# Antibody Fv variants against a halobacterial pyridoxamine 5'-phosphate oxidase

The target was pyridoxamine 5'-phosphate oxidase from Halobacteria.

Target sequence: MAIPPEAKRRLEEEPRVAHFGTCADGRPHVAPVWFRYAGHEEEKEVDGDEIEGHDGDSEKRNSTDDRLEIVTTGRKLENVRDNPRVALSIQADEGGEPRWALTLLGTATVVDDEERSAAARRRIHERYDADPDAYEENVLVRIEIGTANYRTY

Starting Fv, numbered sequentially along each chain: VH: QVQLVQSGAEVKKPGASVKVSCKASGYSLEDSHIHWVRQAPGQGLEWMGYIAFVMGNDNYHQNFKDRVTMTRDTSISTAYMELSRLRSDDTAVYYCARSTFSAELRGILDPWGQGTTVTVSS VL: DIVMSQSPSSLSASVGDRVTITCKSSQSLYSSYYGKYRLAWYQQKPGKSPKLLIYWASNRASGVPDRFSGSGSGTDFTLTISSLQPEDFATYYCQQRLSGYTFGQGTKLEIK

Predicted structure:
Amino acid sequence: MAIPPEAKRRLEEEPRVAHFGTCADGRPHVAPVWFRYAGHEEEKEVDGDEIEGHDGDSEKRNSTDDRLEIVTTGRKLENVRDNPRVALSIQADEGGEPRWALTLLGTATVVDDEERSAAARRRIHERYDADPDAYEENVLVRIEIGTANYRTY
Amino acid sequence: QVQLVQSGAEVKKPGASVKVSCKASGYSLEDSHIHWVRQAPGQGLEWMGYIAFVMGNDNYHQNFKDRVTMTRDTSISTAYMELSRLRSDDTAVYYCARSTFSAELRGILDPWGQGTTVTVSS
Amino acid sequence: DIVMSQSPSSLSASVGDRVTITCKSSQSLYSSYYGKYRLAWYQQKPGKSPKLLIYWASNRASGVPDRFSGSGSGTDFTLTISSLQPEDFATYYCQQRLSGYTFGQGTKLEIK
């Protein structure tokens, strides 16, 4: 269920290209994306203040804190709006030999908030040595990870 | 070590295009951007833009945006810069350079190619 | 565009001299993500490709002699050569990498 600790460290410390799988109407699409692991960052917003009677199962403080952020547009964004089930594959090679691989299954949420999208673009672009303000059409998508498979070679 | 080897010198007429190649030897450009920087005779360094090698997205300096196209072929670890509608003031040495986003040195231009002289004359 | 201005444009100095080159940017080069300044210095000898000297404003690149040092913050940065050697004849460039990768106009150092 949770991303293993060693895999979590690699996601945090090693900016890699992820291959992002989406699907609409049974039509799969795969494209490279830059991403950021945001798993243990707290939510700024707290659910209903004084009426928080039953924050039971879908509580924002849920143990499913493993999240990735991407910024995207085009087919990837359209597919996610239609079908939130997504996959990611991340692999590290050295000298042409695989060193580790991580495959992820998750649920995507489109964050239709320009301020949040711009902040995410800056964070991700800084991580990948890209212009913080470039690709202004890209929208933040948050991915809650449900299944992780981590392999070392 | 990554080395960048560029194509040979070119002589062009005004109005033509030039395409310069930059081949990496050594391993993996997965974590890399390939930048193009030019230097006119007796002048300083002028950054033209980069291409993200795996992603394929580009970022051009405004002064070149309408005339430059940066591409790559990941299967042969080669980046290309094409400059169209050449003018005599495009005469320069054109360098490629690598930056990486996976190390302490991210965003630093190292290494550089040997340079390709492009002469534009009528 | 972030404008980078170097001073002086050229200078002549003797072996053993302390040399200082300044670079000013039109806006702060601070990266809040890294907590550091996105400024680099390059050396270029005639007929050769540029070579990295300093990154993150003050970090010396591998193989660079310790007579080279970088300092500064915000918009104001300095490259210092503490004791000039004959092989230091070159042109020196600062470069910002916060938005794009623009260079200063260069400082040509001539050794007497």

All structures and binding outcomes described here were computed, and none was measured.

## Design 1: VH N59K

With VH N59K, the binder was predicted to bind far worse than the starting design. VH N59, in CDR-H2, had only grazed target D131, and the variant could not be placed reliably on the target. A lysine near an aspartate might seem to offer a salt bridge, but the longer side chain may have been hard to accommodate here. The starting design remained the incumbent, meaning the best design so far.

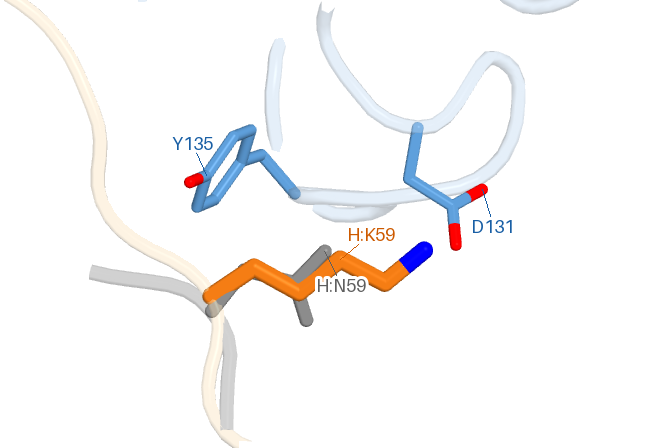
VH N59K laid onto the earlier design's pose near target D131 and Y135, with the old side chain in gray, the new one in orange and target residues in blue. Each close-up shows one of several predicted models, with close polar atoms joined by dashes; the discussion ignores those that don't recur across predictions.

## Design 2: VH A52L/S102Y

The VH A52L/S102Y form performed far worse than the incumbent in the predictions. VH A52 in CDR-H2 had rested against target W34, while VH S102 in CDR-H3 had brushed target P15. Both replacements added considerable bulk, and no dependable binding arrangement emerged. Crowding was a plausible cause, although it could not be assigned to either position. Neither change was kept.

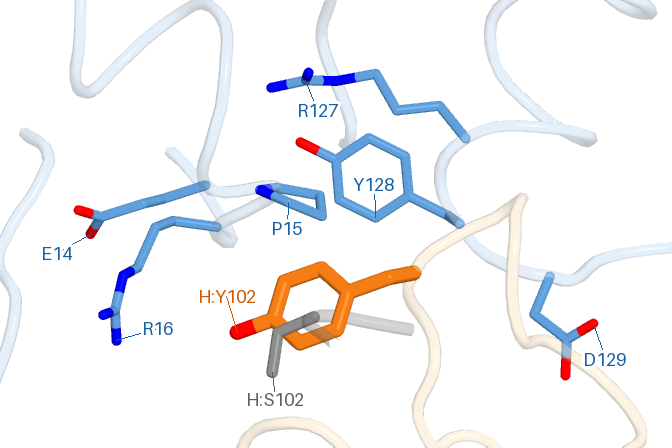
VH S102Y laid onto the earlier design's pose, with target E14 to R16 and R127 to D129.

## Design 3: VH H33D and VL Y33K

Following VH H33D and VL Y33K, the target was expected to be bound about as well as by the incumbent. VH H33 in CDR-H1 had lain against target W34 and D129 and hydrogen-bonded to the backbone of target Y128 and D129. VL Y33 in CDR-L1 had leaned on target E126 and R127.

The variant bound in a different pose, with VH D33 hydrogen-bonded to target Y135 and VL K33 just reaching target P132. The tie therefore said little about whether the original arrangement could spare the histidine. The incumbent was retained.

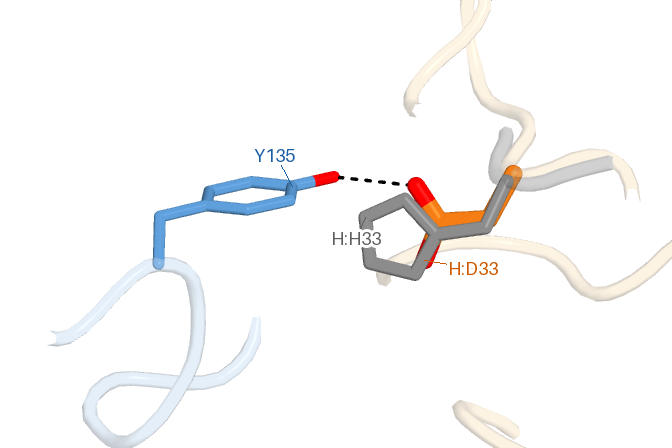
VH H33D beside target Y135, with the old binder laid onto the new pose.

## Design 4: VH S99A and VL G100L

The variant carrying VH S99A and VL G100L was modelled to engage the target far less strongly than the incumbent. VH S99 in CDR-H3 had made only marginal contact with target D129, and VL G100 in CDR-L3 had no consistent partner. The variant's placement was uncertain, and these sparse contacts did not explain so large a loss. Removing a hydroxyl or replacing a flexible glycine may have disturbed the loops themselves. The pair was discarded.

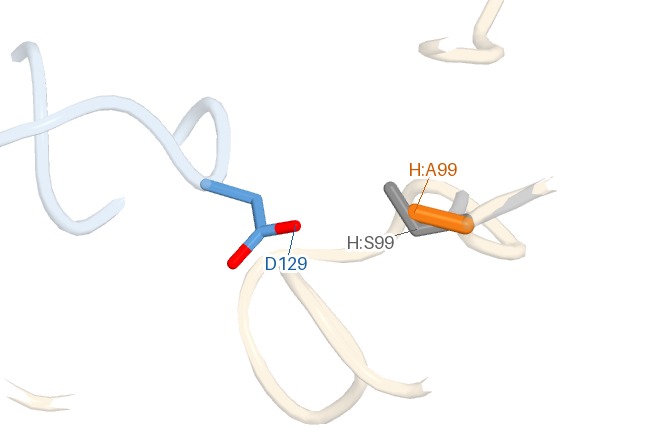
VH S99A laid onto the earlier design's pose near target D129.

## Design 5: VL R38F/L98F

VL R38F/L98F made little difference to predicted binding. VL R38 in CDR-L1 gave up its salt bridge to target D129, and neither phenylalanine held a lasting contact with the target; nor had VL L98 in CDR-L3. Elsewhere, VH G107 lost its backbone hydrogen bond to target D129, and VL Y33 drew away from target E126.

In exchange, VH R106 settled against target D129, while VH N57 met target W34 and replaced VH D58 as the backbone hydrogen-bond partner of target Y135. These gains may have offset the losses. The changes were not carried forward.

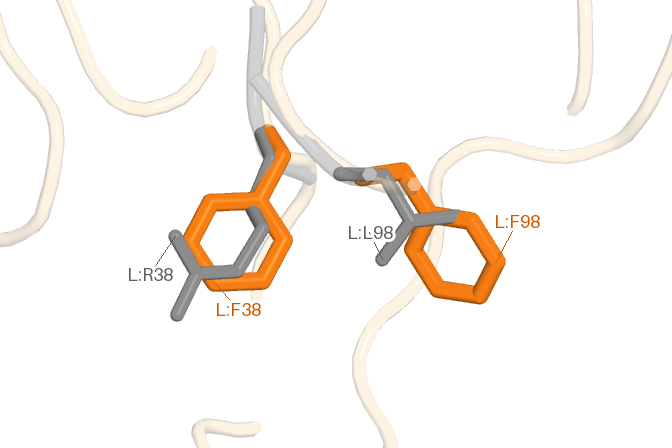
VL R38F/L98F with the old binder laid onto the new pose and no target residue near enough to be drawn.

## Design 6: VH D58I/A103R

VH D58I/A103R was a predicted improvement. VH position 58, in CDR-H2, hydrogen-bonded to target Y135 through its backbone, and this bond survived the switch to isoleucine. In CDR-H3, VH A103 had made no persistent contact, whereas the arginine just reached target E13. VH N57 also gained packing against target W34.

Removing a carboxylate and adding an arginine both made the binder more positive, which may have suited this acidic surface, though neither change was tested alone. The design became the incumbent, with both changes carried forward.

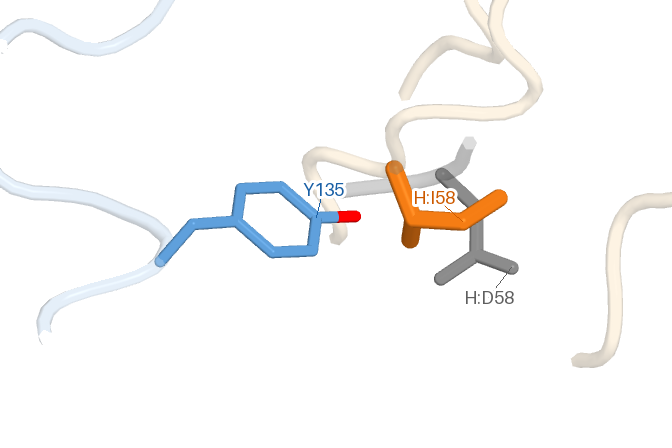
VH D58I beside target Y135.

## Design 7: VH F101K and VL R38Y

With VH F101K and VL R38Y, computed binding ended up far worse than the incumbent's. VH F101 in CDR-H3 had packed against target P15 and Y128, and VL R38 had paired with target D129. No reliable complex was obtained for the variant.

Since an aromatic residue at VL position 38 had been tolerated in design 5, suspicion fell more on the lysine, a poor substitute for a ring lying against proline and tyrosine. This remained an inference, as the changes came together. Both were dropped.

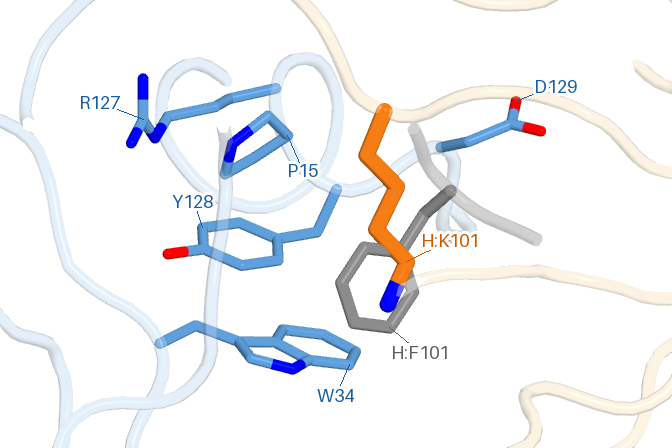
VH F101K with target P15, W34, R127, Y128 and D129.

## Design 8: VH G56Y/I58L

Against the target, the VH G56Y/I58L form was predicted to perform far worse than the incumbent. Both CDR-H2 positions had adjoined target Y135, VH G56 through a glancing contact and VH I58 through its backbone hydrogen bond. The variant had no well-defined position on the target. Replacing glycine with tyrosine was the more drastic change and may have crowded or reshaped the loop, but a contribution from the leucine could not be excluded. The incumbent stood.

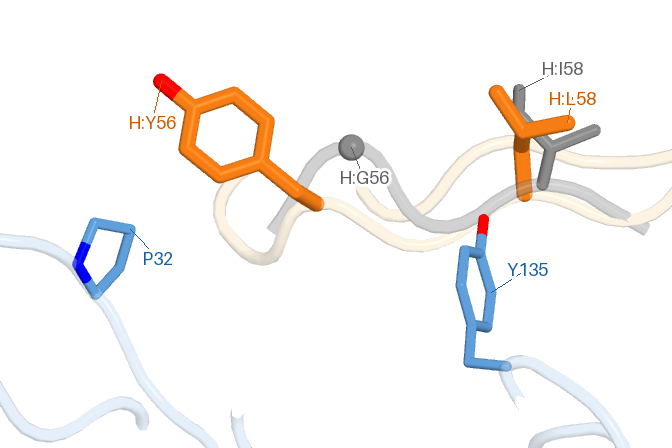
VH G56Y/I58L laid onto the earlier design's pose near target P32 and Y135.

## Design 9: VL Y33S

Following VL Y33S, the target was predicted to be bound better than by the incumbent. The tyrosine had rested on target E126, whereas the serine made no regular contact, and neighbouring VL Y34 lost its hydrogen bond to the backbone of target E126. Contacts were only lost, so they did not account for the gain. A smaller residue beside this target helix may have let the rest of the binder seat more comfortably. The change was kept in the new incumbent.

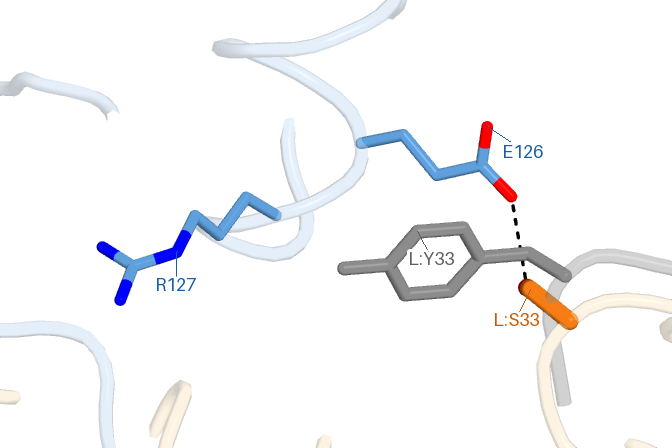
VL Y33S beside target E126 and R127.

## Design 10: VH R106W

The VH R106W variant was computed to engage the target far less strongly than the incumbent. This CDR-H3 arginine had hydrogen-bonded to the backbone of target E126 and R127 while lying against target D129. Tryptophan preserved only the packing, and the pose shifted. Target D129 lost its salt bridge with VL R38 and its hydrogen bond with the VH G107 backbone, and VH Y50 lost its bond to the backbone of target D131.

Arginine can donate hydrogen bonds to the carbonyls exposed at the end of a helix, a role that the rigid, uncharged indole apparently could not fill. The change was rejected.

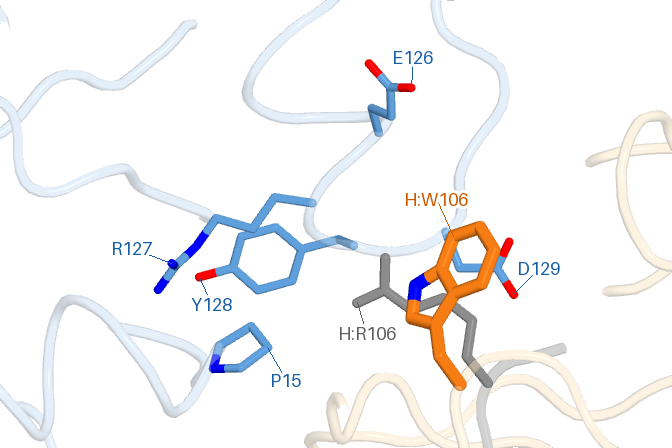
VH R106W with target P15 and E126 to D129.

## Design 11: VH R106N and VL R97Y

VH R106N and VL R97Y together made predicted binding far worse. The shorter asparagine kept a hydrogen bond to the backbone of target R127 but lacked the arginine's contacts with target E126 and D129. In CDR-L3, VL R97 had lightly touched target D129, and the tyrosine found no stable partner. VH G107 again lost its bond to target D129, although VH Y27 gained packing on target G95.

Stripping positive charge from around the target aspartate probably contributed, in keeping with design 10. Neither change was retained.

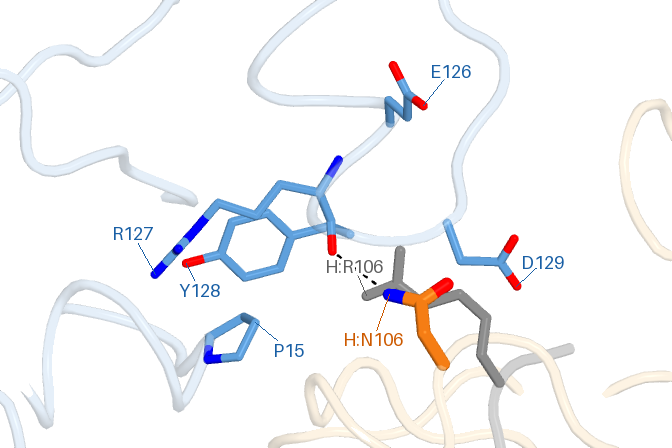
VH R106N with target P15 and E126 to D129.

## Design 12: VH V54T/I58M

VH V54T/I58M was a large predicted setback. In CDR-H2, threonine packed against target V17 and P32 as valine had, but it brought a hydroxyl to a nonpolar patch. VH M58 only skimmed target Y135, without the backbone hydrogen bond. Either effect could have outweighed the new packing of VH R103 on target E13 and the new hydrogen bond from VL R97 to the backbone of target D129. The incumbent was unchanged.

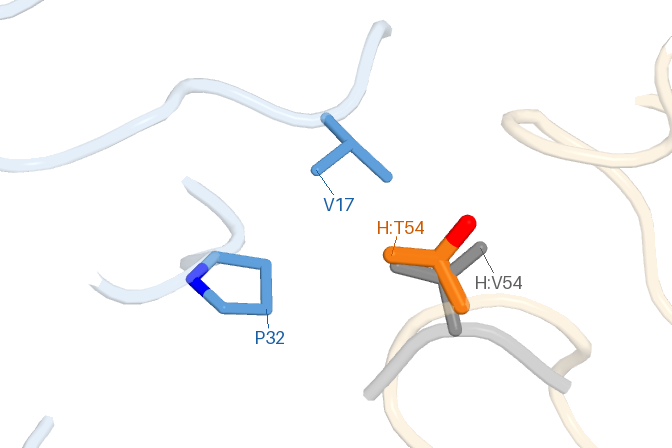
VH V54T beside target V17 and P32.

## Design 13: VH G56Y/G107R

With VH G56Y/G107R, the binder was expected to bind far worse than the incumbent. VH G56 had lain at the fringe of target Y135, and the backbone of VH G107 in CDR-H3 had hydrogen-bonded to target D129. The variant yielded no trustworthy pose. Although arginine complements aspartate in charge, there may have been no room for it. VH G56Y had also appeared in design 8, so it might have sufficed to cause the loss. Both glycines were retained.

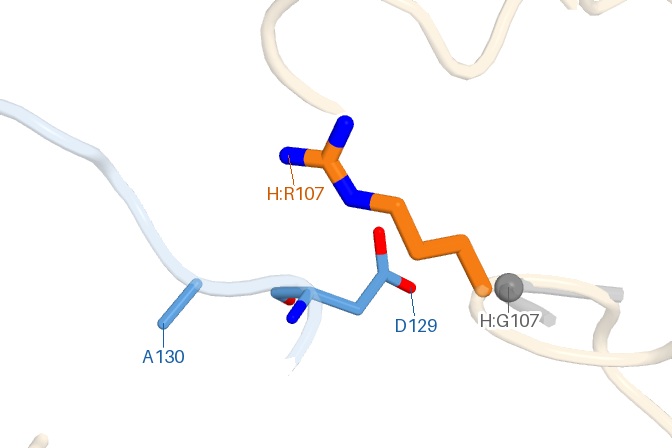
VH G107R laid onto the earlier design's pose near target D129 and A130.

## Design 14: VH V54A/M55L

The VH V54A/M55L form performed better than the incumbent in the predictions. VH A54 stayed against target V17 but no longer packed on target P32, while VH L55 covered target P32, V33 and W34 as methionine had. VH Y27 gained packing on target G95 and G96, and VL R97 gained a hydrogen bond to the backbone of target D129. VH Y50 lost its bond to the backbone of target D131.

Unlike the threonine of design 12, both replacements were nonpolar. A small residue next to a branched, less flexible one may have fitted this patch better, though their effects could not be separated. The design became the incumbent.

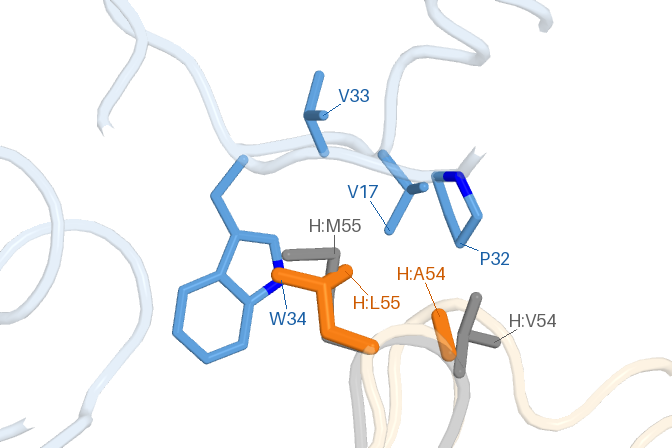
VH V54A/M55L with target V17, P32, V33 and W34.

## Design 15: VH H33K/R106P

Following VH H33K/R106P, modelled binding was far weaker than the incumbent's. VH K33 preserved the hydrogen bonds to the backbone of target Y128 and D129, but not the histidine's packing on target W34. VH P106, unable to donate hydrogen bonds, lost those to target E126 and R127 and scarcely reached target D129. VH R103 also let go of target E14.

New contacts from VH D31 to the backbone of target V17 and from VH F101 to target W34 evidently did not compensate. The result fitted the earlier sensitivity of VH R106, although the lysine may have added to the cost. The pair was not kept.

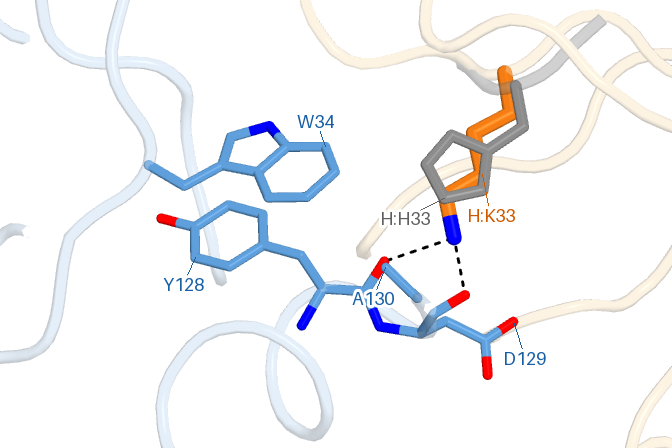
VH H33K with target W34, Y128, D129 and A130.

## Design 16: VH E30L

The VH E30L variant was predicted to engage the target about as strongly as the incumbent. The CDR-H1 glutamate had packed against target V17 and hydrogen-bonded to target H19, whereas leucine merely brushed the valine. VH Y27 lost contact with target G96, and VL R97 lost its bond to the backbone of target D129. The contacts did not explain the tie. One possible offset was relief of repulsion, since the glutamate had sat near target D93 in the starting design. The incumbent was retained.

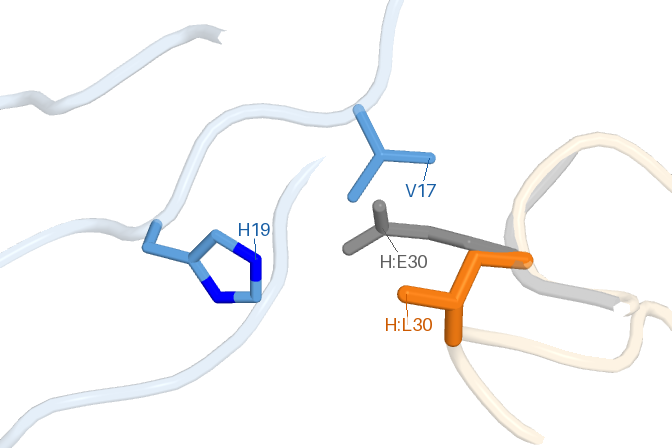
VH E30L beside target V17 and H19.

## The final design and the target's preferences

Design 14 was the best overall and was predicted to bind far better than the starting design, with a confidently modelled interface. It carried VH V54A/M55L/D58I/A103R and VL Y33S.

Final sequence: VH: QVQLVQSGAEVKKPGASVKVSCKASGYSLEDSHIHWVRQAPGQGLEWMGYIAFALGNINYHQNFKDRVTMTRDTSISTAYMELSRLRSDDTAVYYCARSTFSRELRGILDPWGQGTTVTVSS VL: DIVMSQSPSSLSASVGDRVTITCKSSQSLYSSSYGKYRLAWYQQKPGKSPKLLIYWASNRASGVPDRFSGSGSGTDFTLTISSLQPEDFATYYCQQRLSGYTFGQGTKLEIK

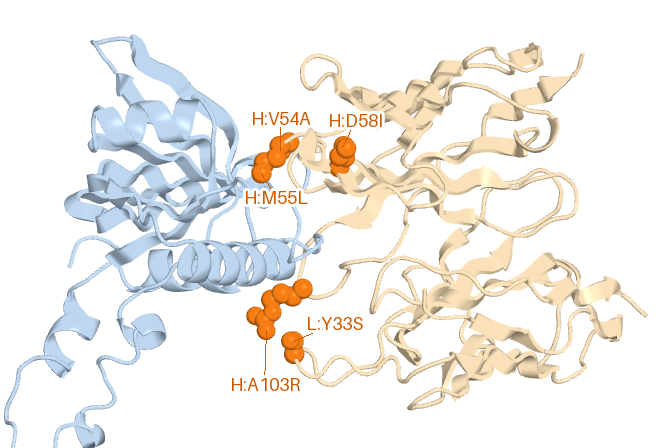
The whole final complex, with the target in pale blue, the binder in pale orange and the side chains that differ from the start as orange spheres.

The predictions favored hydrogen-bond donors and positive charge around target E126 to D129. Arginine at VH position 106 had the clearest support, since every design replacing it fared far worse, including a single change. VH H33, the VH G107 backbone, VL R38 and VL R97 completed this network, although VH H33 and VL R38 were each replaced in a design that tied.

Nonpolar packing carried much of the remainder. The favored combination placed a phenylalanine at VH 101 against target P15 and Y128, alanines at VH 52 and 54 against target W34 and V17 respectively, and a leucine at VH 55 across target P32 to W34. It also included VH N57 and I58 beside target Y135, VH R103 at target E14, VH Y27 on target G95 and G96, and a small serine at VL 33.

The predictions disfavored designs that enlarged VH A52, G56, S102 or G107 or VL G100, or that made VH 54 or 101 polar, though all of this evidence came from paired changes. Lysine at VH 59 was disfavored by itself, so even on this acidic surface, positive charge appeared useful only where the side chain also fitted.